The target was a bacterial HicB family protein.

Target sequence: MKFNVTLDRDEDGAWIVECPSIPGCVSQGQTKEEALENIKDAIAACLQVRAERGLPLTIETHQVEVVA

Starting nanobody, numbered sequentially along the chain: QVQLVESGGGSVQAGGSLRLSCAASGSTSDILAVGWFRQAPGKEREGVAALNSVTGRTYYANSVKGRFTVSLDNAKNTVYLQMNSLKPEDTALYYCAANIGFNFMYLRPSAYDYWGQGTQVTVSA

A model of the two together, with the target as the first chain:
């Protein structure tokens, strides 16, 4: 399965990575590459736990157009 | 509810080894990650090692990579921190922490919901 993730830097310069289609799923790394690797592990854990609890694996995400 | 109790701290000479234990009780099946943290006097609490209890993957601070190993004994609900090649700068109060949510910022204190009271490790030159 493929997941979209967001990357951002915190106030200390670490990379914060989130998976928007899985509520609360977040991880970090000292580099982008480490953060991307770490979020894969977090996603795997979240999917397993959501399945065990009888929850949908993900929530819906949609694109919307905004005039900016 | 989860309770965590650390043990195994003590004094050791530089180059020595210690193994810390973190015994978990209560709703332990809810635990998704366990972390080890340390705090030296006058310093901020820092992440040392962590384990994703669902996938088994481990994470380490750069300062301890290759020297420390975190592991889990599911039968005893106990997490271990094997500390080898200890240095004076490893001297600190060591805490065990557990997370029941989806925050896998493994070495961040804010990712963890439950905390033990700590066990002292002192490394002499």
């Amino acid at each position: 399965m493929k997941f979209n993730v967001t990357l951002d830097r915190d106030e200390d310069g670490a990379w914060i990575v989130e998976c928007p289609s899985i509520p609360g799923c977040v991880s970090q790394g000292q580099t982008k590459e480490e953060a991307l690797e770490n979020i894969k592990d977090a996603i795997a854990a979240c999917l397993q736990v959501r399945a065990e609890r009888g929850l949908p694996l993900t929530i819906e995400t949609h694109q919307v157009e905004v005039v900016a | 509810q989860v309770q965590l109790v650390e043990s195994g701290g003590g004094s050791v000479q530089a180059g020595g080894s210690l193994r810390l234990s973190c015994a978990a009780s209560g709703s332990t099946s809810d635990i998704l990650a366990v972390g080890w943290f340390r705090q030296a006097p006058g310093k901020e609490r820092e992440g040392v090692a962590a384990l994703n209890s669902v996938t088994g993957r481990t994470y380490y601070a750069n300062s301890v990579k290759g020297r420390f190993t975190v592991s889990l004994d599911n039968a005893k609900n106990t997490v271990y921190l094997q500390m080898n090649s200890l240095k004076p700068e490893d001297t600190a109060l060591y805490y065990c922490a557990a997370n029941i949510g989806f925050n896998f910022m493994y070495l961040r204190p804010s990712a963890y919901d439950y905390w033990g009271q700590g066990t002292q490790v002192t490394v002499s030159a």

Every structure and outcome here reflects how a prediction model saw the interface, and none was measured in a laboratory.

The first step made three binder mutations, Asn52→Thr in CDR2 and Phe102→Trp and Phe104→Tyr in CDR3, and scored below the starting design. Asn52 had hydrogen-bonded to the target's Asp41, while both phenylalanines had lain against helical target residues and made backbone hydrogen bonds with its Val26. The variant could not be placed reliably, and no single mutation could be blamed.

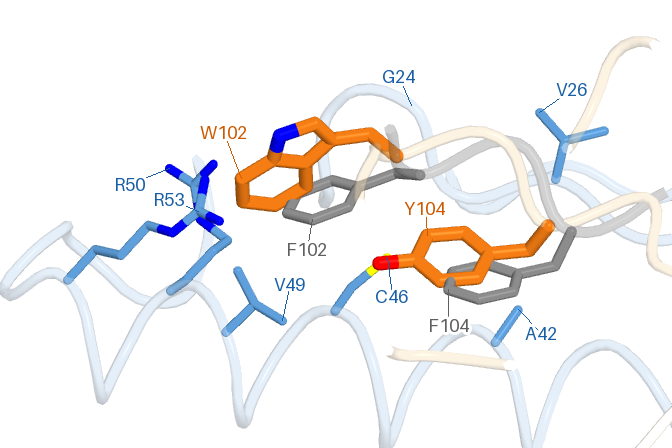
Phe102→Trp and Phe104→Tyr near the target's Val26, Ala42, Cys46 and Arg50, with old side chains gray, new ones orange and target residues blue. Here and below, any dashes link polar atoms that lie close in one sampled model; only those that persist from model to model count as bonds in the text.

Leu32→Gly in CDR1, Tyr59→Leu in CDR2 and Phe104→Gly together were also inferior to the start by the score. Leu32 had touched the target's Val49, Tyr59 had bonded to its Asp41, and Phe104 had covered its Ala42, Ala45 and Cys46. No dependable pose emerged, plausibly because glycine buries little surface and leucine offers no hydroxyl.

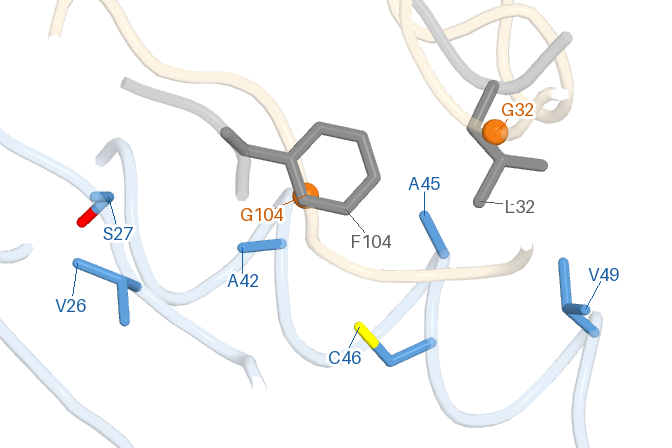
Phe104→Gly and Leu32→Gly beside the target's Ala42, Ala45, Cys46 and Val49.

Phe102→Tyr alone was expected to enhance affinity greatly, and it became the current lead. The ring kept its contacts with the target's Gly24, Cys46 and Arg50, left Val49, and reached Ile22 and Cys25. It also gained a hydrogen bond to Arg50, while the binder's Asp30 formed a salt bridge with the target's Arg53. The site apparently suited an aromatic ring with a polar tip.

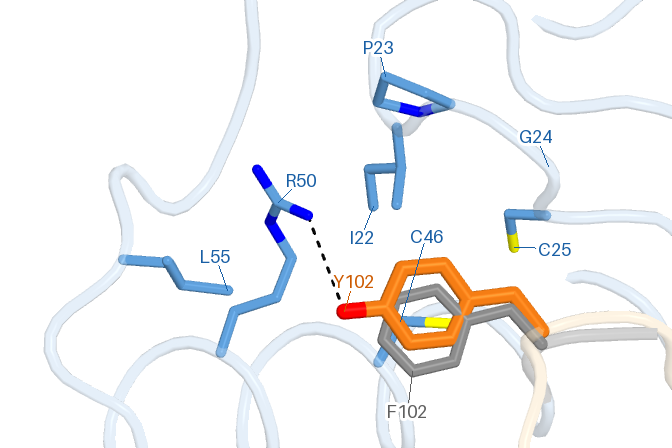
Phe102→Tyr among the target's Ile22, Gly24, Cys25, Cys46 and Arg50.

The next step, Arg108→Thr in CDR3, scored above the current lead and was kept. Arginine had formed a salt bridge with the target's Asp10 and a hydrogen bond with its Gln28, and threonine retained only the latter. Elsewhere the binder's Val54 and Tyr59 gained contact with the target's Val49 and Glu34, respectively. The salt bridge was evidently dispensable, though the contacts did not clearly explain the gain.

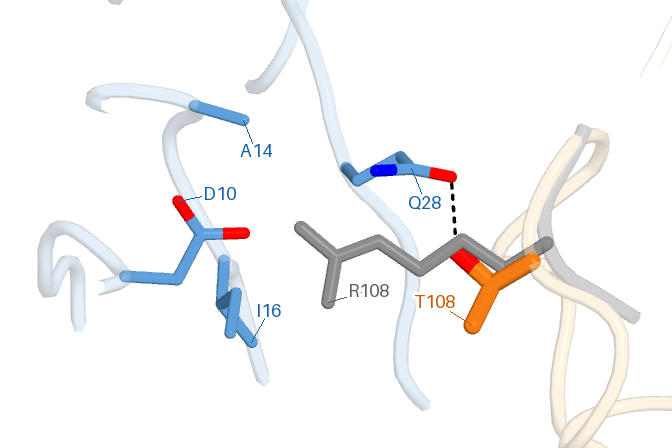
Arg108→Thr near the target's Asp10 and Gln28.

With Arg57→Lys in CDR2 and Asn103→Gln in CDR3, the design was expected to be a much weaker binder. Lysine stayed against the target's Asp41 but lost arginine's hydrogen bond to Asn38. Glutamine only grazed the target's Val26, where asparagine had rested, and the binder's Tyr102 lost its bond to Arg50. Even conservative mutations proved costly in combination.

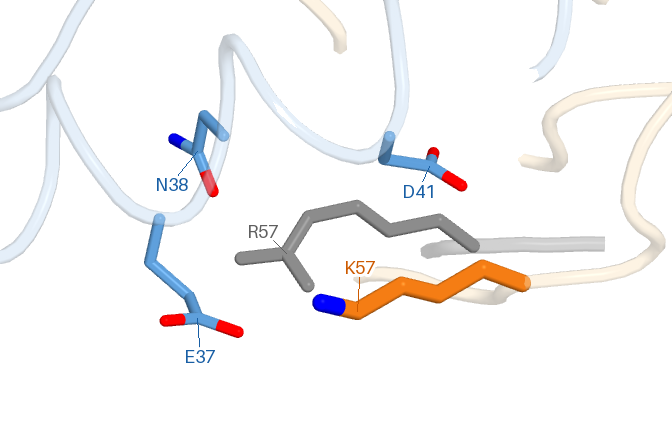
Arg57→Lys beside the target's Glu37, Asn38 and Asp41.

Val54→Met in CDR2 was inferior to the current lead by the score. Both side chains touched the target's Ala45, Gln48 and Val49, so the contacts offered no explanation. A longer, more flexible chain may have lost more freedom on binding without finding new partners.

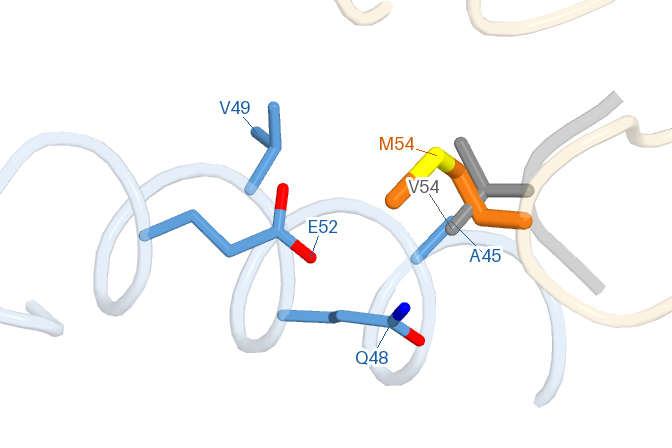
Val54→Met against the target's Ala45, Gln48 and Val49.

Asn103→Met was expected to reduce affinity sharply. Like glutamine, methionine merely brushed the target's Gly24 and Val26 in place of asparagine's steadier contact with Val26. Since this mutation stood alone, it showed that position 103 was sensitive, perhaps because asparagine helped shape the loop between two residues bonded to the target's backbone.

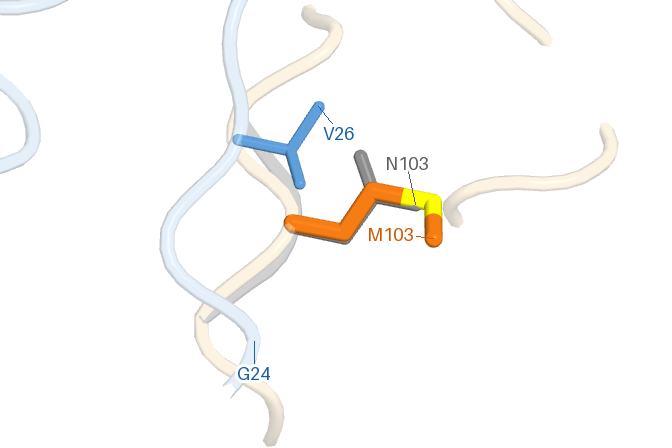
Asn103→Met near the target's Gly24 and Val26.

Asn52→Lys scored far below the current lead. Asparagine had hydrogen-bonded to the target's Asp41, and with lysine the model settled on no binding mode. A positive charge can pair with aspartate, but this site probably required asparagine's particular reach and geometry.

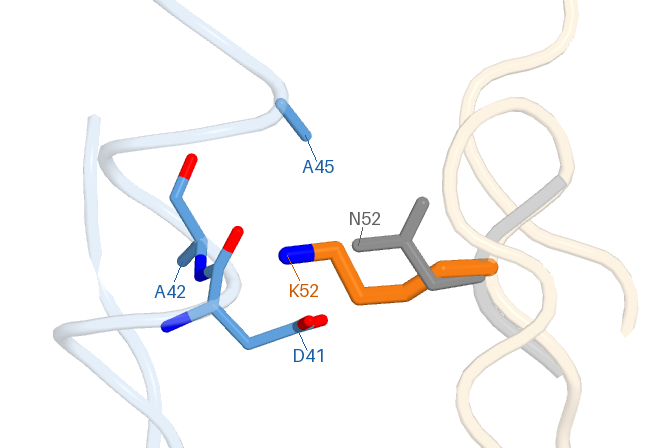
Asn52→Lys, laid onto the earlier design's pose, near the target's Asp41, Ala42 and Ala45.

Phe104→Thr was likewise expected to give a much weaker binder. Phenylalanine had covered the target's Ala42 and Ala45 while its backbone bonded to Val26 and Ser27, and the variant's placement was uncertain. Threonine has the same backbone groups, so the loss suggested that the ring helped seat this segment.

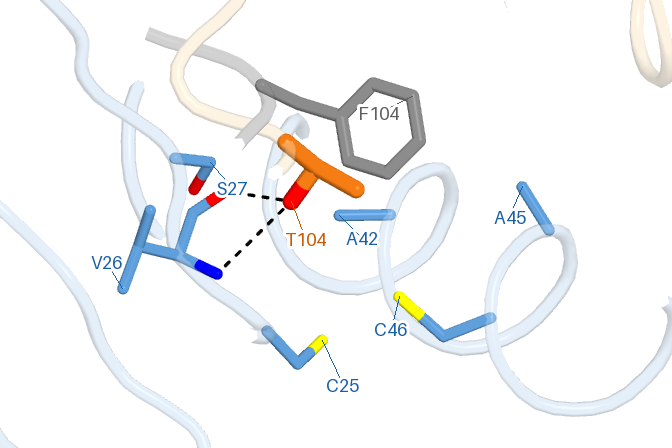
Phe104→Thr near the target's Val26, Ser27, Ala42 and Ala45.

A step combining Asn52→Ser and Thr55→Ser in CDR2 with Tyr106→Met in CDR3 was far inferior by the score. All three original residues had hydrogen-bonded to the target's Asp41, and no trustworthy pose remained. Serine can donate such bonds, but changing several partners of one carboxylate at once probably disturbed their arrangement.

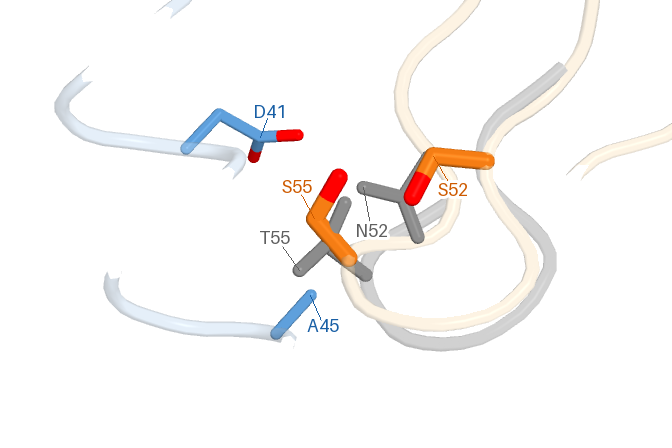
Thr55→Ser and Asn52→Ser, laid onto the earlier design's pose, by the target's Asp41 and Ala45.

Leu32→Arg, Tyr102→Leu and Asn103→Ser were together expected to reduce affinity greatly. The model could not position this variant with confidence. It put a charge where leucine had met the target's Val49, removed the tyrosine that had bonded to Arg50, and shortened the residue beside Val26. Any of these could have contributed.

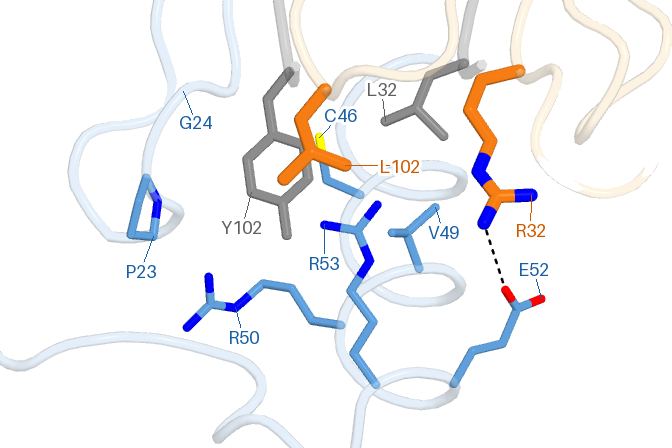
Tyr102→Leu and Leu32→Arg near the target's Cys46, Val49, Arg50 and Arg53.

Asp30→Val in CDR1, Arg57→Asn and Leu107→Gln in CDR3 scored below the current lead. Valine could not maintain the salt bridge with the target's Arg53, and Asn57 exchanged a hydrogen bond to Asn38 for one to Asp41. Gln107 added a backbone-mediated bond with the target's Gln28, which leucine had hardly reached. The new bonds apparently did not make up for the losses.

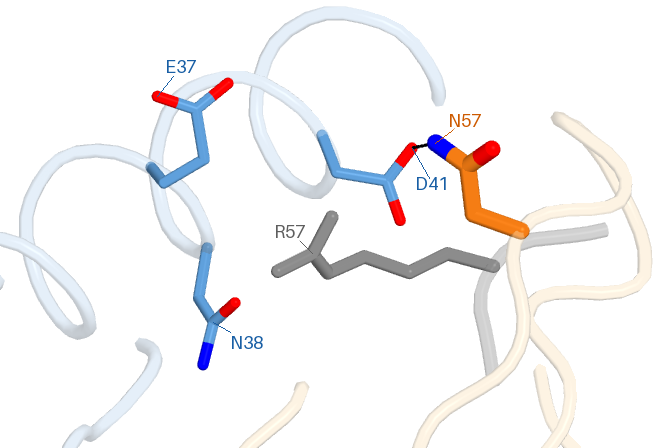
Arg57→Asn beside the target's Glu37, Asn38 and Asp41.

Ser53→Ala and Thr58→Pro in CDR2, with Met105→Arg in CDR3, were superior by the score, and all three entered the current lead. Positions 53 and 58 had no lasting target contact before or after. Arg105 kept methionine's contacts along the target's Val26, Ser27 and Gln28 and added a hydrogen bond to Gln28. That bond was a plausible source of the gain, although the other mutations might have adjusted CDR2, whose Asn52 now sat more closely against the target's Asp41.

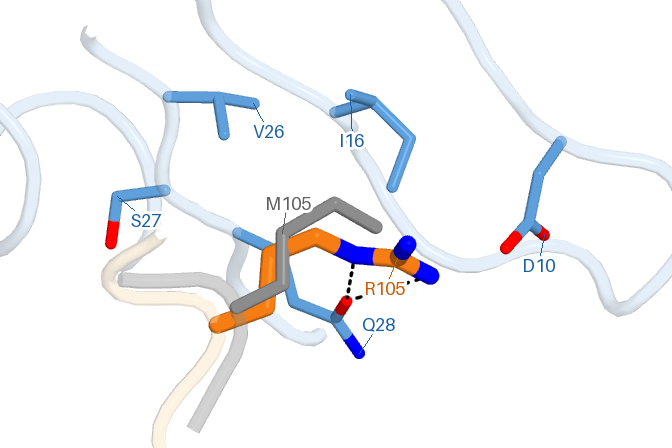
Met105→Arg near the target's Asp10, Ile16, Val26, Ser27 and Gln28.

Asn52→Glu, Asn103→Tyr and Arg105→Leu were expected to produce a far weaker binder. No reliable complex was obtained. Glutamate would bring a like charge toward the target's Asp41, tyrosine would add bulk beside its Val26, and leucine could not repeat arginine's bond to its Gln28, but these effects could not be separated.

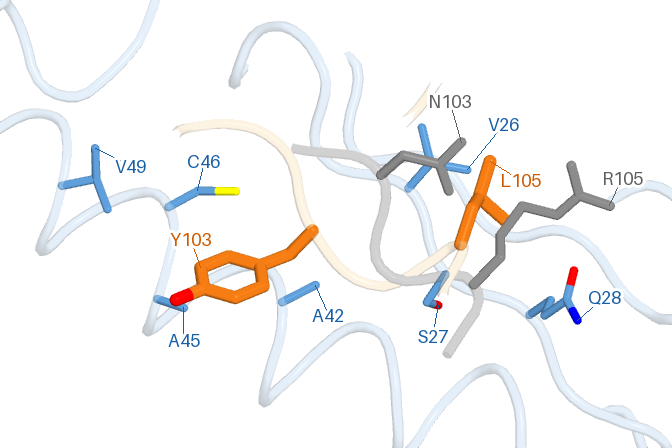
Arg105→Leu and Asn103→Tyr near the target's Val26, Ser27 and Gln28.

The reversions Pro58→Thr, Tyr102→Phe and Arg105→Met scored far below the current lead. Position 58 still had no steady partner. Phe102 lost the hydrogen bond to the target's Arg50 and the contacts with Ile22 and Cys25, while Met105 lost the bond to Gln28. The result agreed with the earlier gain from tyrosine alone.

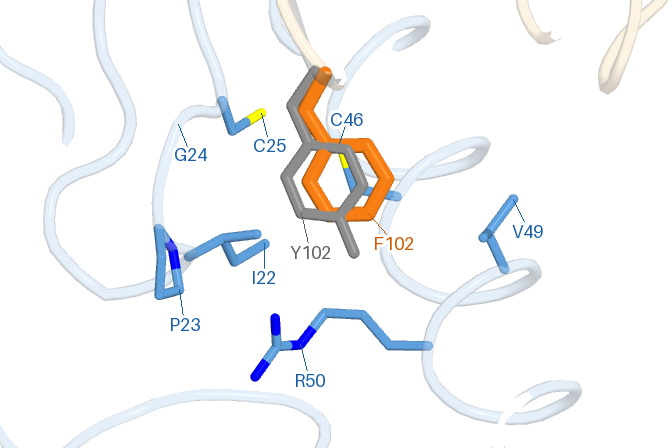
Tyr102→Phe among the target's Ile22, Cys25, Cys46 and Arg50.

Leu107→Phe with Thr108→Leu was expected to enhance affinity, and both mutations were carried forward. Neither new side chain touched the target consistently, and threonine's bond to its Gln28 disappeared, as did the bond from the binder's Tyr106 to Asp41. However, the binder's Arg57 regained a hydrogen bond to the target's Asn38, and Arg105 reached Ile16. The benefit was probably indirect, perhaps through the shape of CDR3.

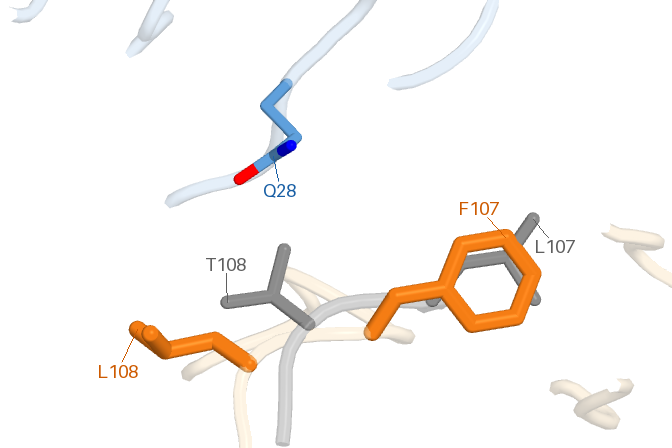
Thr108→Leu and Leu107→Phe near the target's Gln28.

Asn52→Asp, Tyr59→Leu and Tyr102→Met gave a design that was far inferior by the score. Its position on the target was unresolved. Aspartate has nearly asparagine's shape but lacks the amide donor and would be expected to repel the target's Asp41. The other mutations removed the tyrosines that had bonded to Asp41 and Arg50.

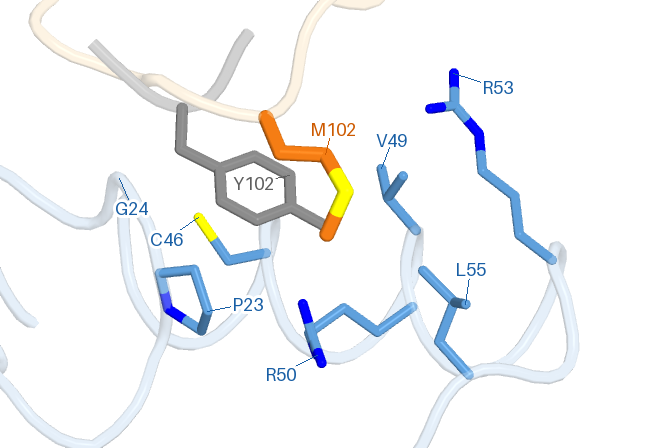
Tyr102→Met near the target's Gly24, Cys46, Val49 and Arg50.

Asn103→Phe was expected to reduce affinity substantially. The ring still lay against the target's Val26, but the binder's Phe104 lost contact with Ala45, and Arg105 with Ser27. As with methionine, a hydrophobic replacement did not help, again suggesting that asparagine supported the local loop geometry.

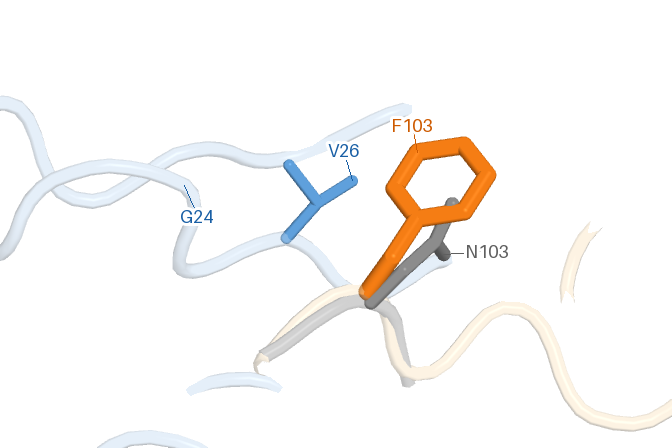
Asn103→Phe beside the target's Gly24 and Val26.

Tyr102→Phe with Arg105→Leu scored far below the current lead. Phe102 lacked both the hydrogen bond to the target's Arg50 and the backbone bond with Val26. Leu105 stayed along the target's strand but lost the Gln28 bond, the Ile16 contact and a salt bridge that arginine had by then formed with Asp10. Nonpolar contact alone appeared insufficient for this pair.

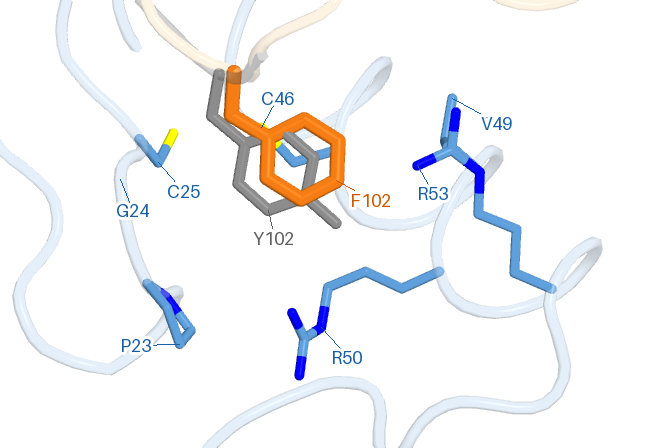
Tyr102→Phe near the target's Gly24, Cys46, Val49 and Arg50.

The best design overall carried Ser53→Ala, Thr58→Pro, Phe102→Tyr, Met105→Arg, Leu107→Phe and Arg108→Leu. It scored far above the start, and its interface was predicted with confidence.

Final sequence: QVQLVESGGGSVQAGGSLRLSCAASGSTSDILAVGWFRQAPGKEREGVAALNAVTGRPYYANSVKGRFTVSLDNAKNTVYLQMNSLKPEDTALYYCAANIGYNFRYFLPSAYDYWGQGTQVTVSA

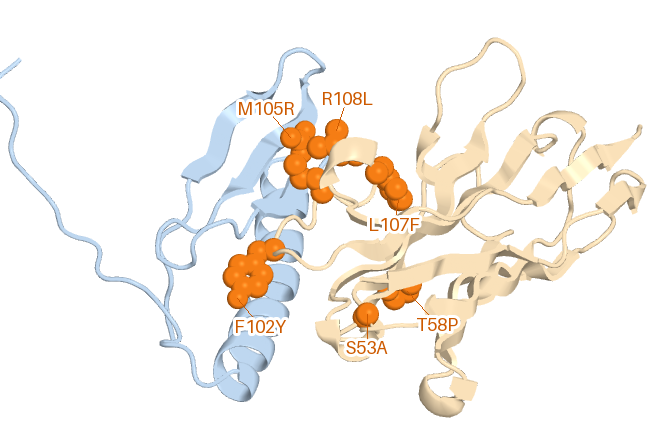
The whole final complex, with the target pale blue, the binder pale orange and side chains that differ from the start as orange spheres.

The predictions favored a binder whose CDR3 paired with the target's strand at Val26. Position 102 called for tyrosine, to lie against the target's Cys46 and bond to its Arg50, position 103 for asparagine, and position 104 for a phenylalanine ring over its Ala42 and Ala45. Arginine at 105 suited the target's Gln28 and Asp10, though its contribution was never isolated.

Around the target's Asp41, the favored designs kept the hydrogen-bond donors Asn52, Thr55 and Tyr59, with Arg57 reaching the target's Asn38. They also kept Leu32 and Val54 against the target's helix and Asp30 opposite its Arg53, while positions 107 and 108 accepted hydrophobic residues. The predictions argued against replacing Asn52 or Asn103, removing the ring at 104 or the hydroxyl at 102, and lengthening Val54 to methionine.